The starting design was an 80-residue minibinder that laid its second helix across a largely nonpolar face of its target, a Uma2 family endonuclease from Kitasatospora purpeofusca.

Target sequence: MSSVVLGLPERSRVEVIGGEFVVAPYPPVVHAAIRSDLHEGLFRAESRDEGFPWQVLQHVGVDLAEVWDGYCPDLVLVSAEVDLLESAEDRYLRPDEISLVAEVTAYPGAHNDRRPVSGKPTKWSGYARSGVPCYLLVDRDPRQPGVTLFGEPNKAEAAYRTLG

Starting binder: SSFLDADRDGLISFSDYKAFYERYAKDNPLIRAVAPVFVLALYRLTGRDRPRYVDALFPGEFDEEEAEEFDEEFRRFRRR

Co-folded model of the target and the binder:
């Protein structure tokens, strides 16, 4: 569902998760610092690997047509073969252009980055149902901070396997 | 549980990273690219200064002497 239909700024901080609009406040400094570290690490990997086949983007909209949702991940790896500047009109990414999504939790709404607990969809399950190959979760839960790499999506079950 | 488990204080030893790398990252270009980023994110998340070995992860190859030095440094770092 487009933010234009609801009168909100297009491609702003609004997401559609499980068919519901979710509006998040701007993230705190530590969230931005972690996202910057992720990008820095990927840039270093790219500099070292002549055949690095991805482009790194931040704060870009993803249209999840298969589940009728729209997310704005913190960071994405897009295939290097995708021409990001070719379109004359604005567009969102499609899941088949994405090799990896990274999400850094923020509050409120961190549960939307995780595996569903109540059976309601989250971004984790939406990415898996859409076939996004890898999902990196940086969970800022102060009781149990953690970084988890998920892969091998099972589209039918809308779930990933934990890799690490 | 994940193979690359942080211990209860949220730290990853170099030995843990190396085992993950050999099993999953070595032959998978995507995982190889993100594996060191995973470690960087964890140290930022815990608020601790990162151990020196973290900067060495990007060369991608390690010998046993280097690994032992990194694990010893990690144990000292962890005790602080």
């Amino acid at each position: 569902m487009s933010s234009v239909v609801l009168g909100l700024p297009e491609r702003s901080r609004v997401e559609v998760i499980g068919g519901e609009f979710v509006v998040a406040p701007y993230p705190p400094v530590v969230h931005a610092a972690i996202r910057s570290d992720l990008h820095e690490g990927l840039f270093r990997a790219e500099s070292r690997d002549e055949g690095f086949p991805w482009q790194v983007l931040q704060h870009v909209g993803v249209d999840l047509a298969e589940v009728w949702d729209g997310y704005c991940p913190d960071l994405v790896l897009v295939s290097a073969e995708v021409d990001l500047l070719e379109s004359a009109e604005d567009r969102y990414l499609r899941p088949d252009e994405i090799s990896l999504v990274a999400e850094v939790t923020a509050y409120p709404g961190a549960h939307n980055d995780r595996r569903p607990v109540s059976g309601k969809p989250t971004k984790w399950s939406g990415y898996a149902r859409s076939g996004v190959p890898c999902y990196l979760l940086v969970d800022r839960d102060p009781r149990q901070p953690g970084v988890t790499l998920f892969g091998e999506p099972n589209k039918a079950e809308a779930a990933y396997r934990t890799l690490g | 549980s994940s193979f690359l488990d942080a211990d209860r204080d949220g730290l990853i030893s170099f030995s843990d990273y190396k085992a993950f790398y050999e099993r999953y990252a070595k032959d998978n270009p995507l995982i190889r690219a993100v594996a060191p980023v995973f470690v960087l994110a964890l140290y930022r998340l815990t608020g601790r200064d990162r151990p020196r070995y973290v900067d060495a992860l990007f060369p991608g190859e390690f010998d046993e002497e280097e690994a032992e030095e990194f694990d010893e440094e990690f144990r000292r770092f962890r005790r602080r």

Along that helix, binder L30, V34, V37, F38 and L45 met the target's strands and one of its helices. The binder's opening loop and first helix lay near target G164, while its third helix reached target G41 and R44. Every structure here, like every gain, loss or tie, was computed rather than measured. Each trial was built on and compared with the best design so far, called the reference.

The first trial, L30->Q, replaced a second-helix leucine nestled among target W54, S99, L100 and C134. Assessed for binding, the variant was predicted to hold the target less strongly than the reference. It could not be placed reliably, but a polar amide probably suited this greasy pocket poorly.

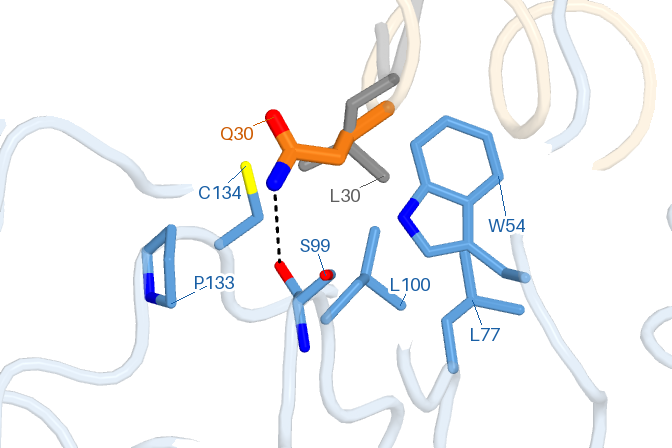
L30->Q beside target W54, L100 and C134, with the old side chain gray, the new one orange and target residues blue. Each close-up shows one of several predicted models, with close polar atoms joined by dashes; the text follows the consensus of the predictions, so the two can differ.

G60->W changed a binder loop glycine that had no consistent contact with the target. The edit was expected to leave binding about as it was. The variant's position on the target was uncertain, so nothing showed whether the large ring found a partner.

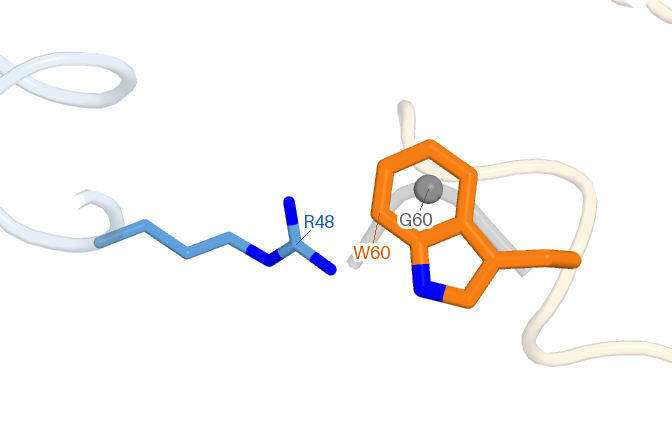
G60->W near target R48, with the variant laid onto the earlier design's pose.

F38->A removed a second-helix ring that rested against target L136, V147, T148 and G164. Following this edit, the target was predicted to be bound far better, and the variant became the reference. Alanine only grazed target L136 and V147. Elsewhere, binder R44 left target I34, and target R44 lost both its salt bridge with binder D55 and its unfavorable closeness to binder R50. Lost contacts hardly explain so large a gain; perhaps the ring had been too bulky for the helix to settle against the strands.

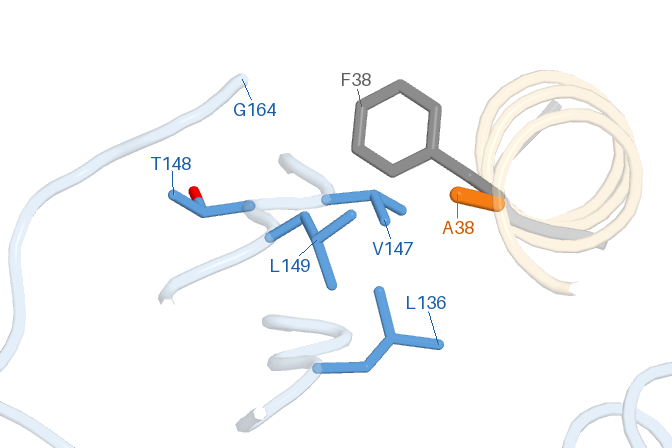
F38->A facing target L136, V147, T148 and G164.

S2->Q lengthened a residue of the binder's opening loop that just brushed target G164. This variant was predicted to bind about as tightly as the reference and was not kept. Glutamine lay against target T162 and G164, but binder L45 lost target D139, and binder R50 again approached the like charge of target R44. These small changes may have cancelled out.

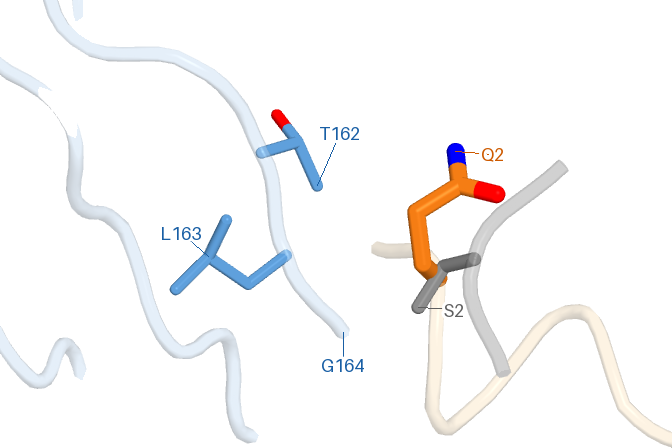
S2->Q near target T162, L163 and G164.

L30->K changed the binder leucine then touching target W54, S99 and C134. Once lysine was in the sequence, computed affinity was far lower. No dependable arrangement of the complex emerged. Burying a charge generally costs more than burying a neutral amide, which could explain why this drop was steeper than the one with glutamine.

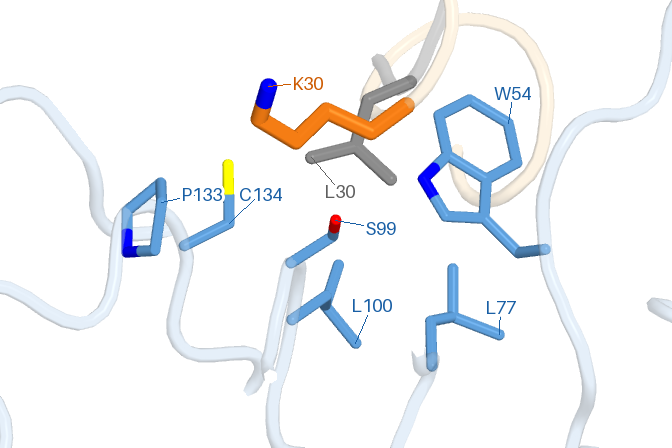
L30->K among target W54, S99, L100 and C134.

L4->T replaced an opening-loop leucine that made only glancing contact with target G164. What it produced was tighter predicted binding, and it joined F38->A in the reference. Threonine sat against target V147 and G164 and hydrogen-bonded to their backbone, while binder E61 gained a salt bridge with target R44. A small hydroxyl-bearing side chain can satisfy exposed backbone groups on a strand, which plausibly helped here.

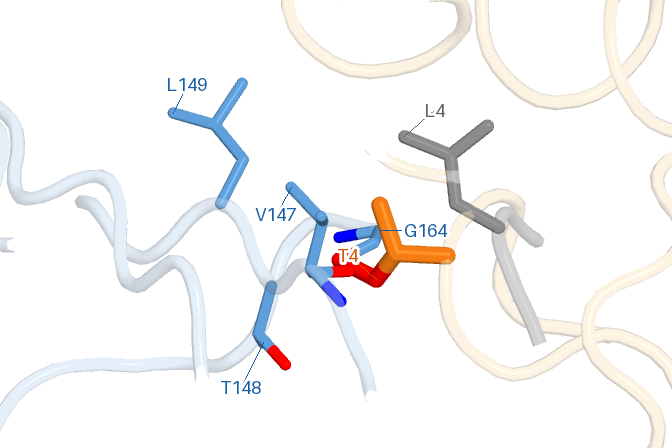
L4->T alongside target V147, T148 and G164.

D5->E/L30->Q paired an edit at a binder loop position lacking steady target contact with one at the leucine against target W54, S99 and C134. On assessment, the variant was modelled as binding less strongly than the reference. Binder E5 remained unengaged, and Q30 kept target W54 and C134 but lost S99. New contacts from binder P29 to target W54 and binder V34 to target L149 evidently did not compensate. Glutamine was the likelier cause, since it had been unfavorable alone.

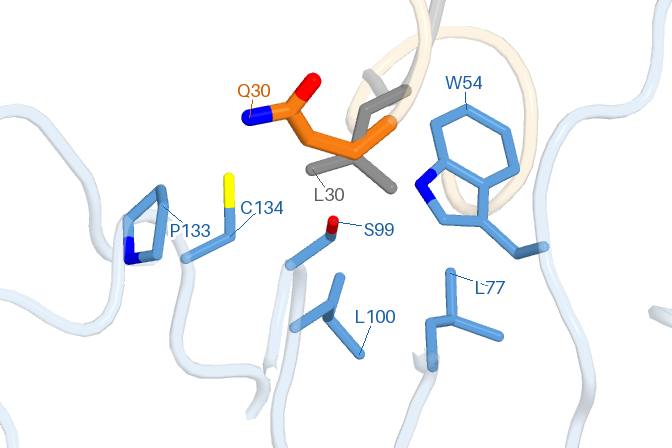
The L30->Q edit of the pair, with target W54, S99 and C134.

T4->L/P59->D exchanged the threonine bonded to target V147 and G164, along with a binder loop proline lying on target S47 and R48. The pair was expected to leave binding essentially unchanged, so the reference stood. Leucine touched target V147 without the hydrogen bonds, aspartate scarcely reached target R48, and binder D55 replaced E61 as the partner of target R44. Aspartate near a positive stretch of the target may have offset the loss of threonine, though it formed no salt bridge itself.

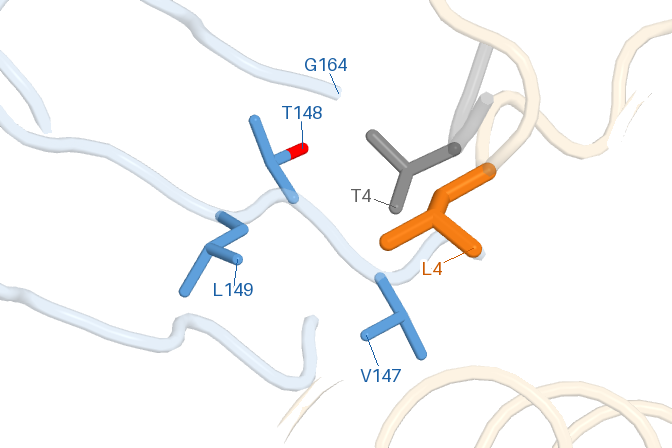
The T4->L edit of the pair, with target V147 and G164.

L45->M altered a leucine late in the second helix, seated against target V138, R140, P145 and G146. With methionine there, the target was predicted to be bound worse than by the reference. The longer chain kept those neighbors and added target I34 and D139. Binder F58 gained a backbone hydrogen bond to target R48, while binder E61 lost its salt bridge. The contacts do not readily explain the decline, although methionine's flexibility may have made it costlier to hold in place.

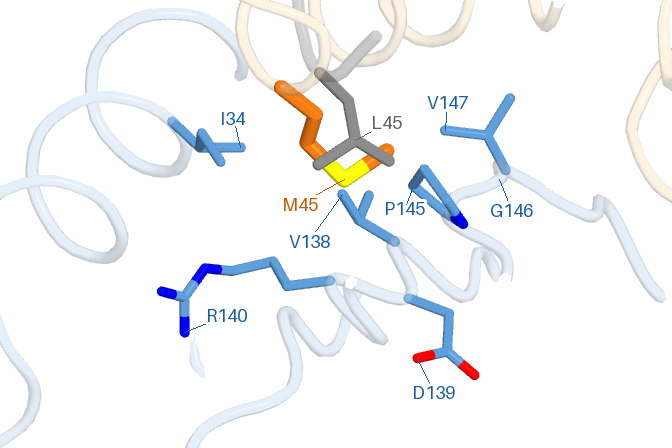
L45->M surrounded by target I34, V138, D139, R140 and P145.

R23->K swapped one positive residue for another at a first-helix position with no lasting target contact. The variant was computed to bind about as tightly as the reference and was set aside. Lysine came near target R161, but any repulsion was apparently minor, perhaps because water screened the charges.

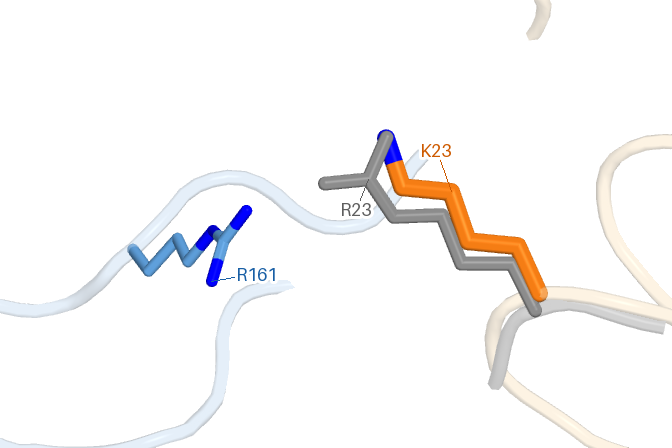
R23->K near target R161.

A41->R/L42->P changed adjacent second-helix residues: the alanine lightly touched target L38 and V147, and the leucine rested on target G146 and V147. Once both edits were in, predicted affinity was far lower. The complex could not be modelled with confidence. Arginine could have crowded a nonpolar space, and proline could have disrupted the helix, but neither was tested alone.

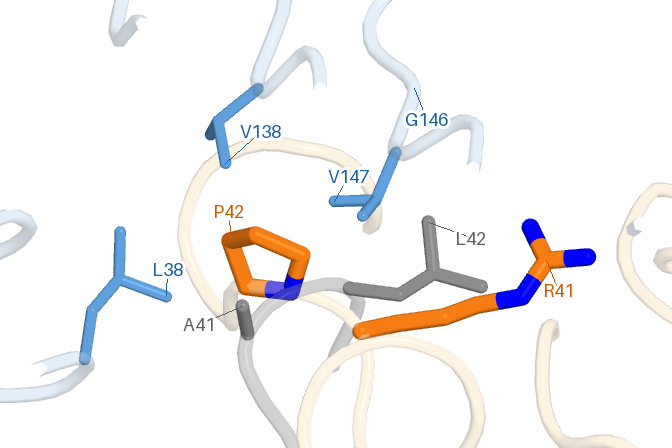
A41->R/L42->P near target L38, V138, G146 and V147, with the variant laid onto the earlier design's pose.

Y24->L replaced a first-helix tyrosine that leaned on target L163. What this produced was weaker predicted binding. Leucine still reached target L163, but binder F20 no longer did; binder L42 also left target G146, and binder E61 lost its salt bridge. The aromatic ring may have helped position its neighbors as well as making its own contact.

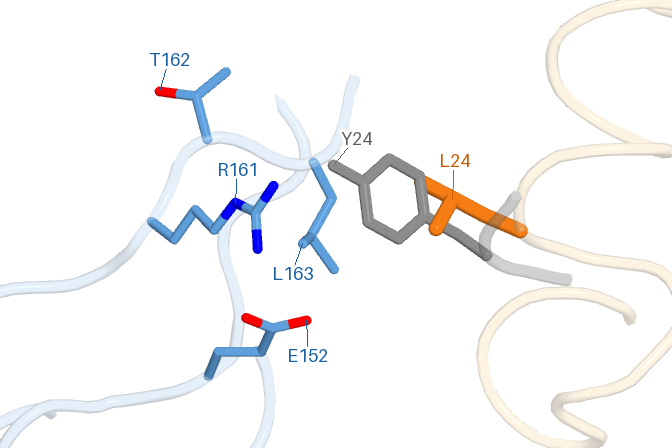
Y24->L beside target R161, T162 and L163.

T4->L/L42->H changed the threonine bonded to the backbone of target V147 and G164, together with the binder leucine on target G146 and V147. When assessed, the variant was predicted to bind more strongly than the reference, and it took that role. Binder L4 lay against target V147, which H42 only skimmed. Binder L45 regained target D139, and the salt bridge from binder E61 disappeared. Because position 4 was leucine again, this design differed from the earlier F38->A reference only by histidine, pointing to L42->H as the useful edit. Its sparse contacts leave the reason unclear.

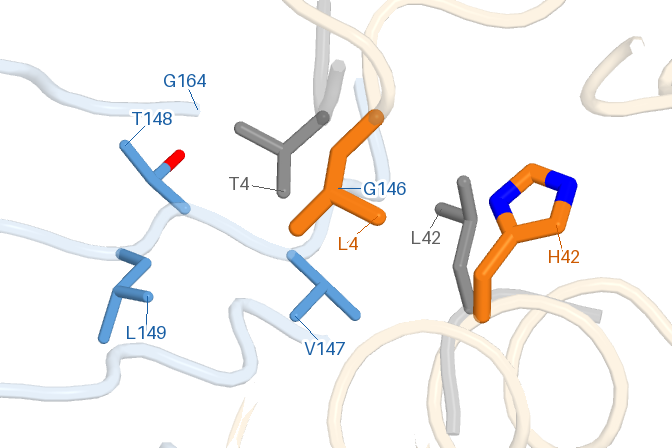
T4->L/L42->H with target G146, V147 and G164.

Y24->T put a short, branched residue in place of the binder tyrosine on target L163. The edit was expected to weaken binding. Threonine made no consistent target contact. Taken with the leucine result, this suggested that the position benefited from the reach and broad face of a ring.

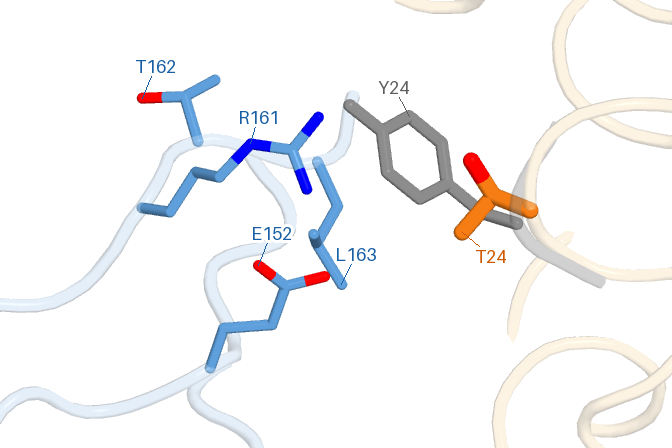
Y24->T near target E152, R161 and L163.

R44->I/T46->M changed two residues late in the binder's second helix: the arginine formed a salt bridge with target D37, whereas the threonine had no regular partner. Following these edits, the target was predicted to be bound better than by the reference, and both were kept. Isoleucine stayed against target D37 without the charge pairing, and methionine reached target P145. Binder R32 gained a salt bridge with target E50, binder A33 and A41 settled on target W54 and V147 respectively, and binder L30 lost target C134. Better nonpolar packing along the helix may have outweighed the lost salt bridge, but neither edit can be credited separately.

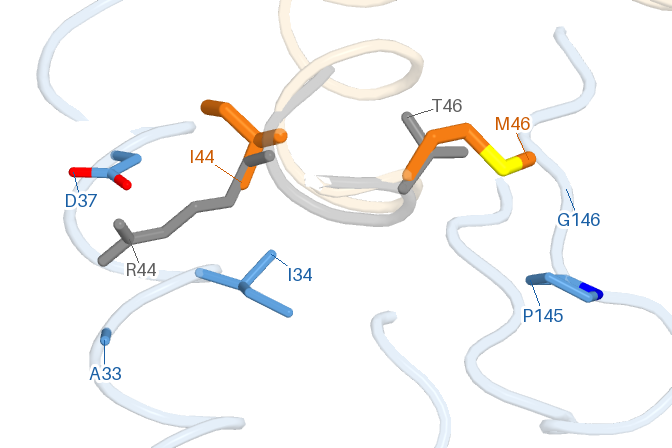
R44->I/T46->M with target I34, D37, P145 and G146.

That variant was the best overall, with predicted binding far better than the start's. It carried F38->A/L42->H/R44->I/T46->M, position 4 having returned to leucine, and its interface was modelled with confidence.

Final binder: SSFLDADRDGLISFSDYKAFYERYAKDNPLIRAVAPVAVLAHYILMGRDRPRYVDALFPGEFDEEEAEEFDEEFRRFRRR

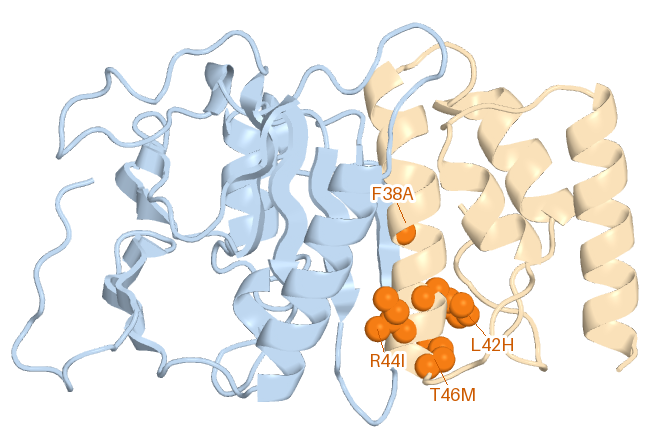
The whole final complex, with the target pale blue, the binder pale orange and side chains that differ from the start as orange spheres.

Against this target, the predictions favor a mostly nonpolar second helix whose side chains match the room available. Binder position 30 did best as leucine beside target W54, and position 45 as leucine beside target V138 and P145. Binder V34 and V37 packed between them, though neither was varied. Position 38 strongly favored alanine over phenylalanine, position 42 favored histidine over leucine, and isoleucine at 44 with methionine at 46 was favored as a pair. Outside that helix, the predictions favor tyrosine at binder position 24 against target L163. Threonine at position 4 helped, probably through backbone hydrogen bonds, but was never combined with H42.

The predictions argue against polar or charged residues at binder position 30, smaller nonaromatic ones at 24, methionine at 45, and arginine at 41 combined with proline at 42. The edits at peripheral positions 2, 23 and 60 made little difference. Added contacts alone were a poor guide to predicted binding, which seemed to depend more on how well the central helix fitted.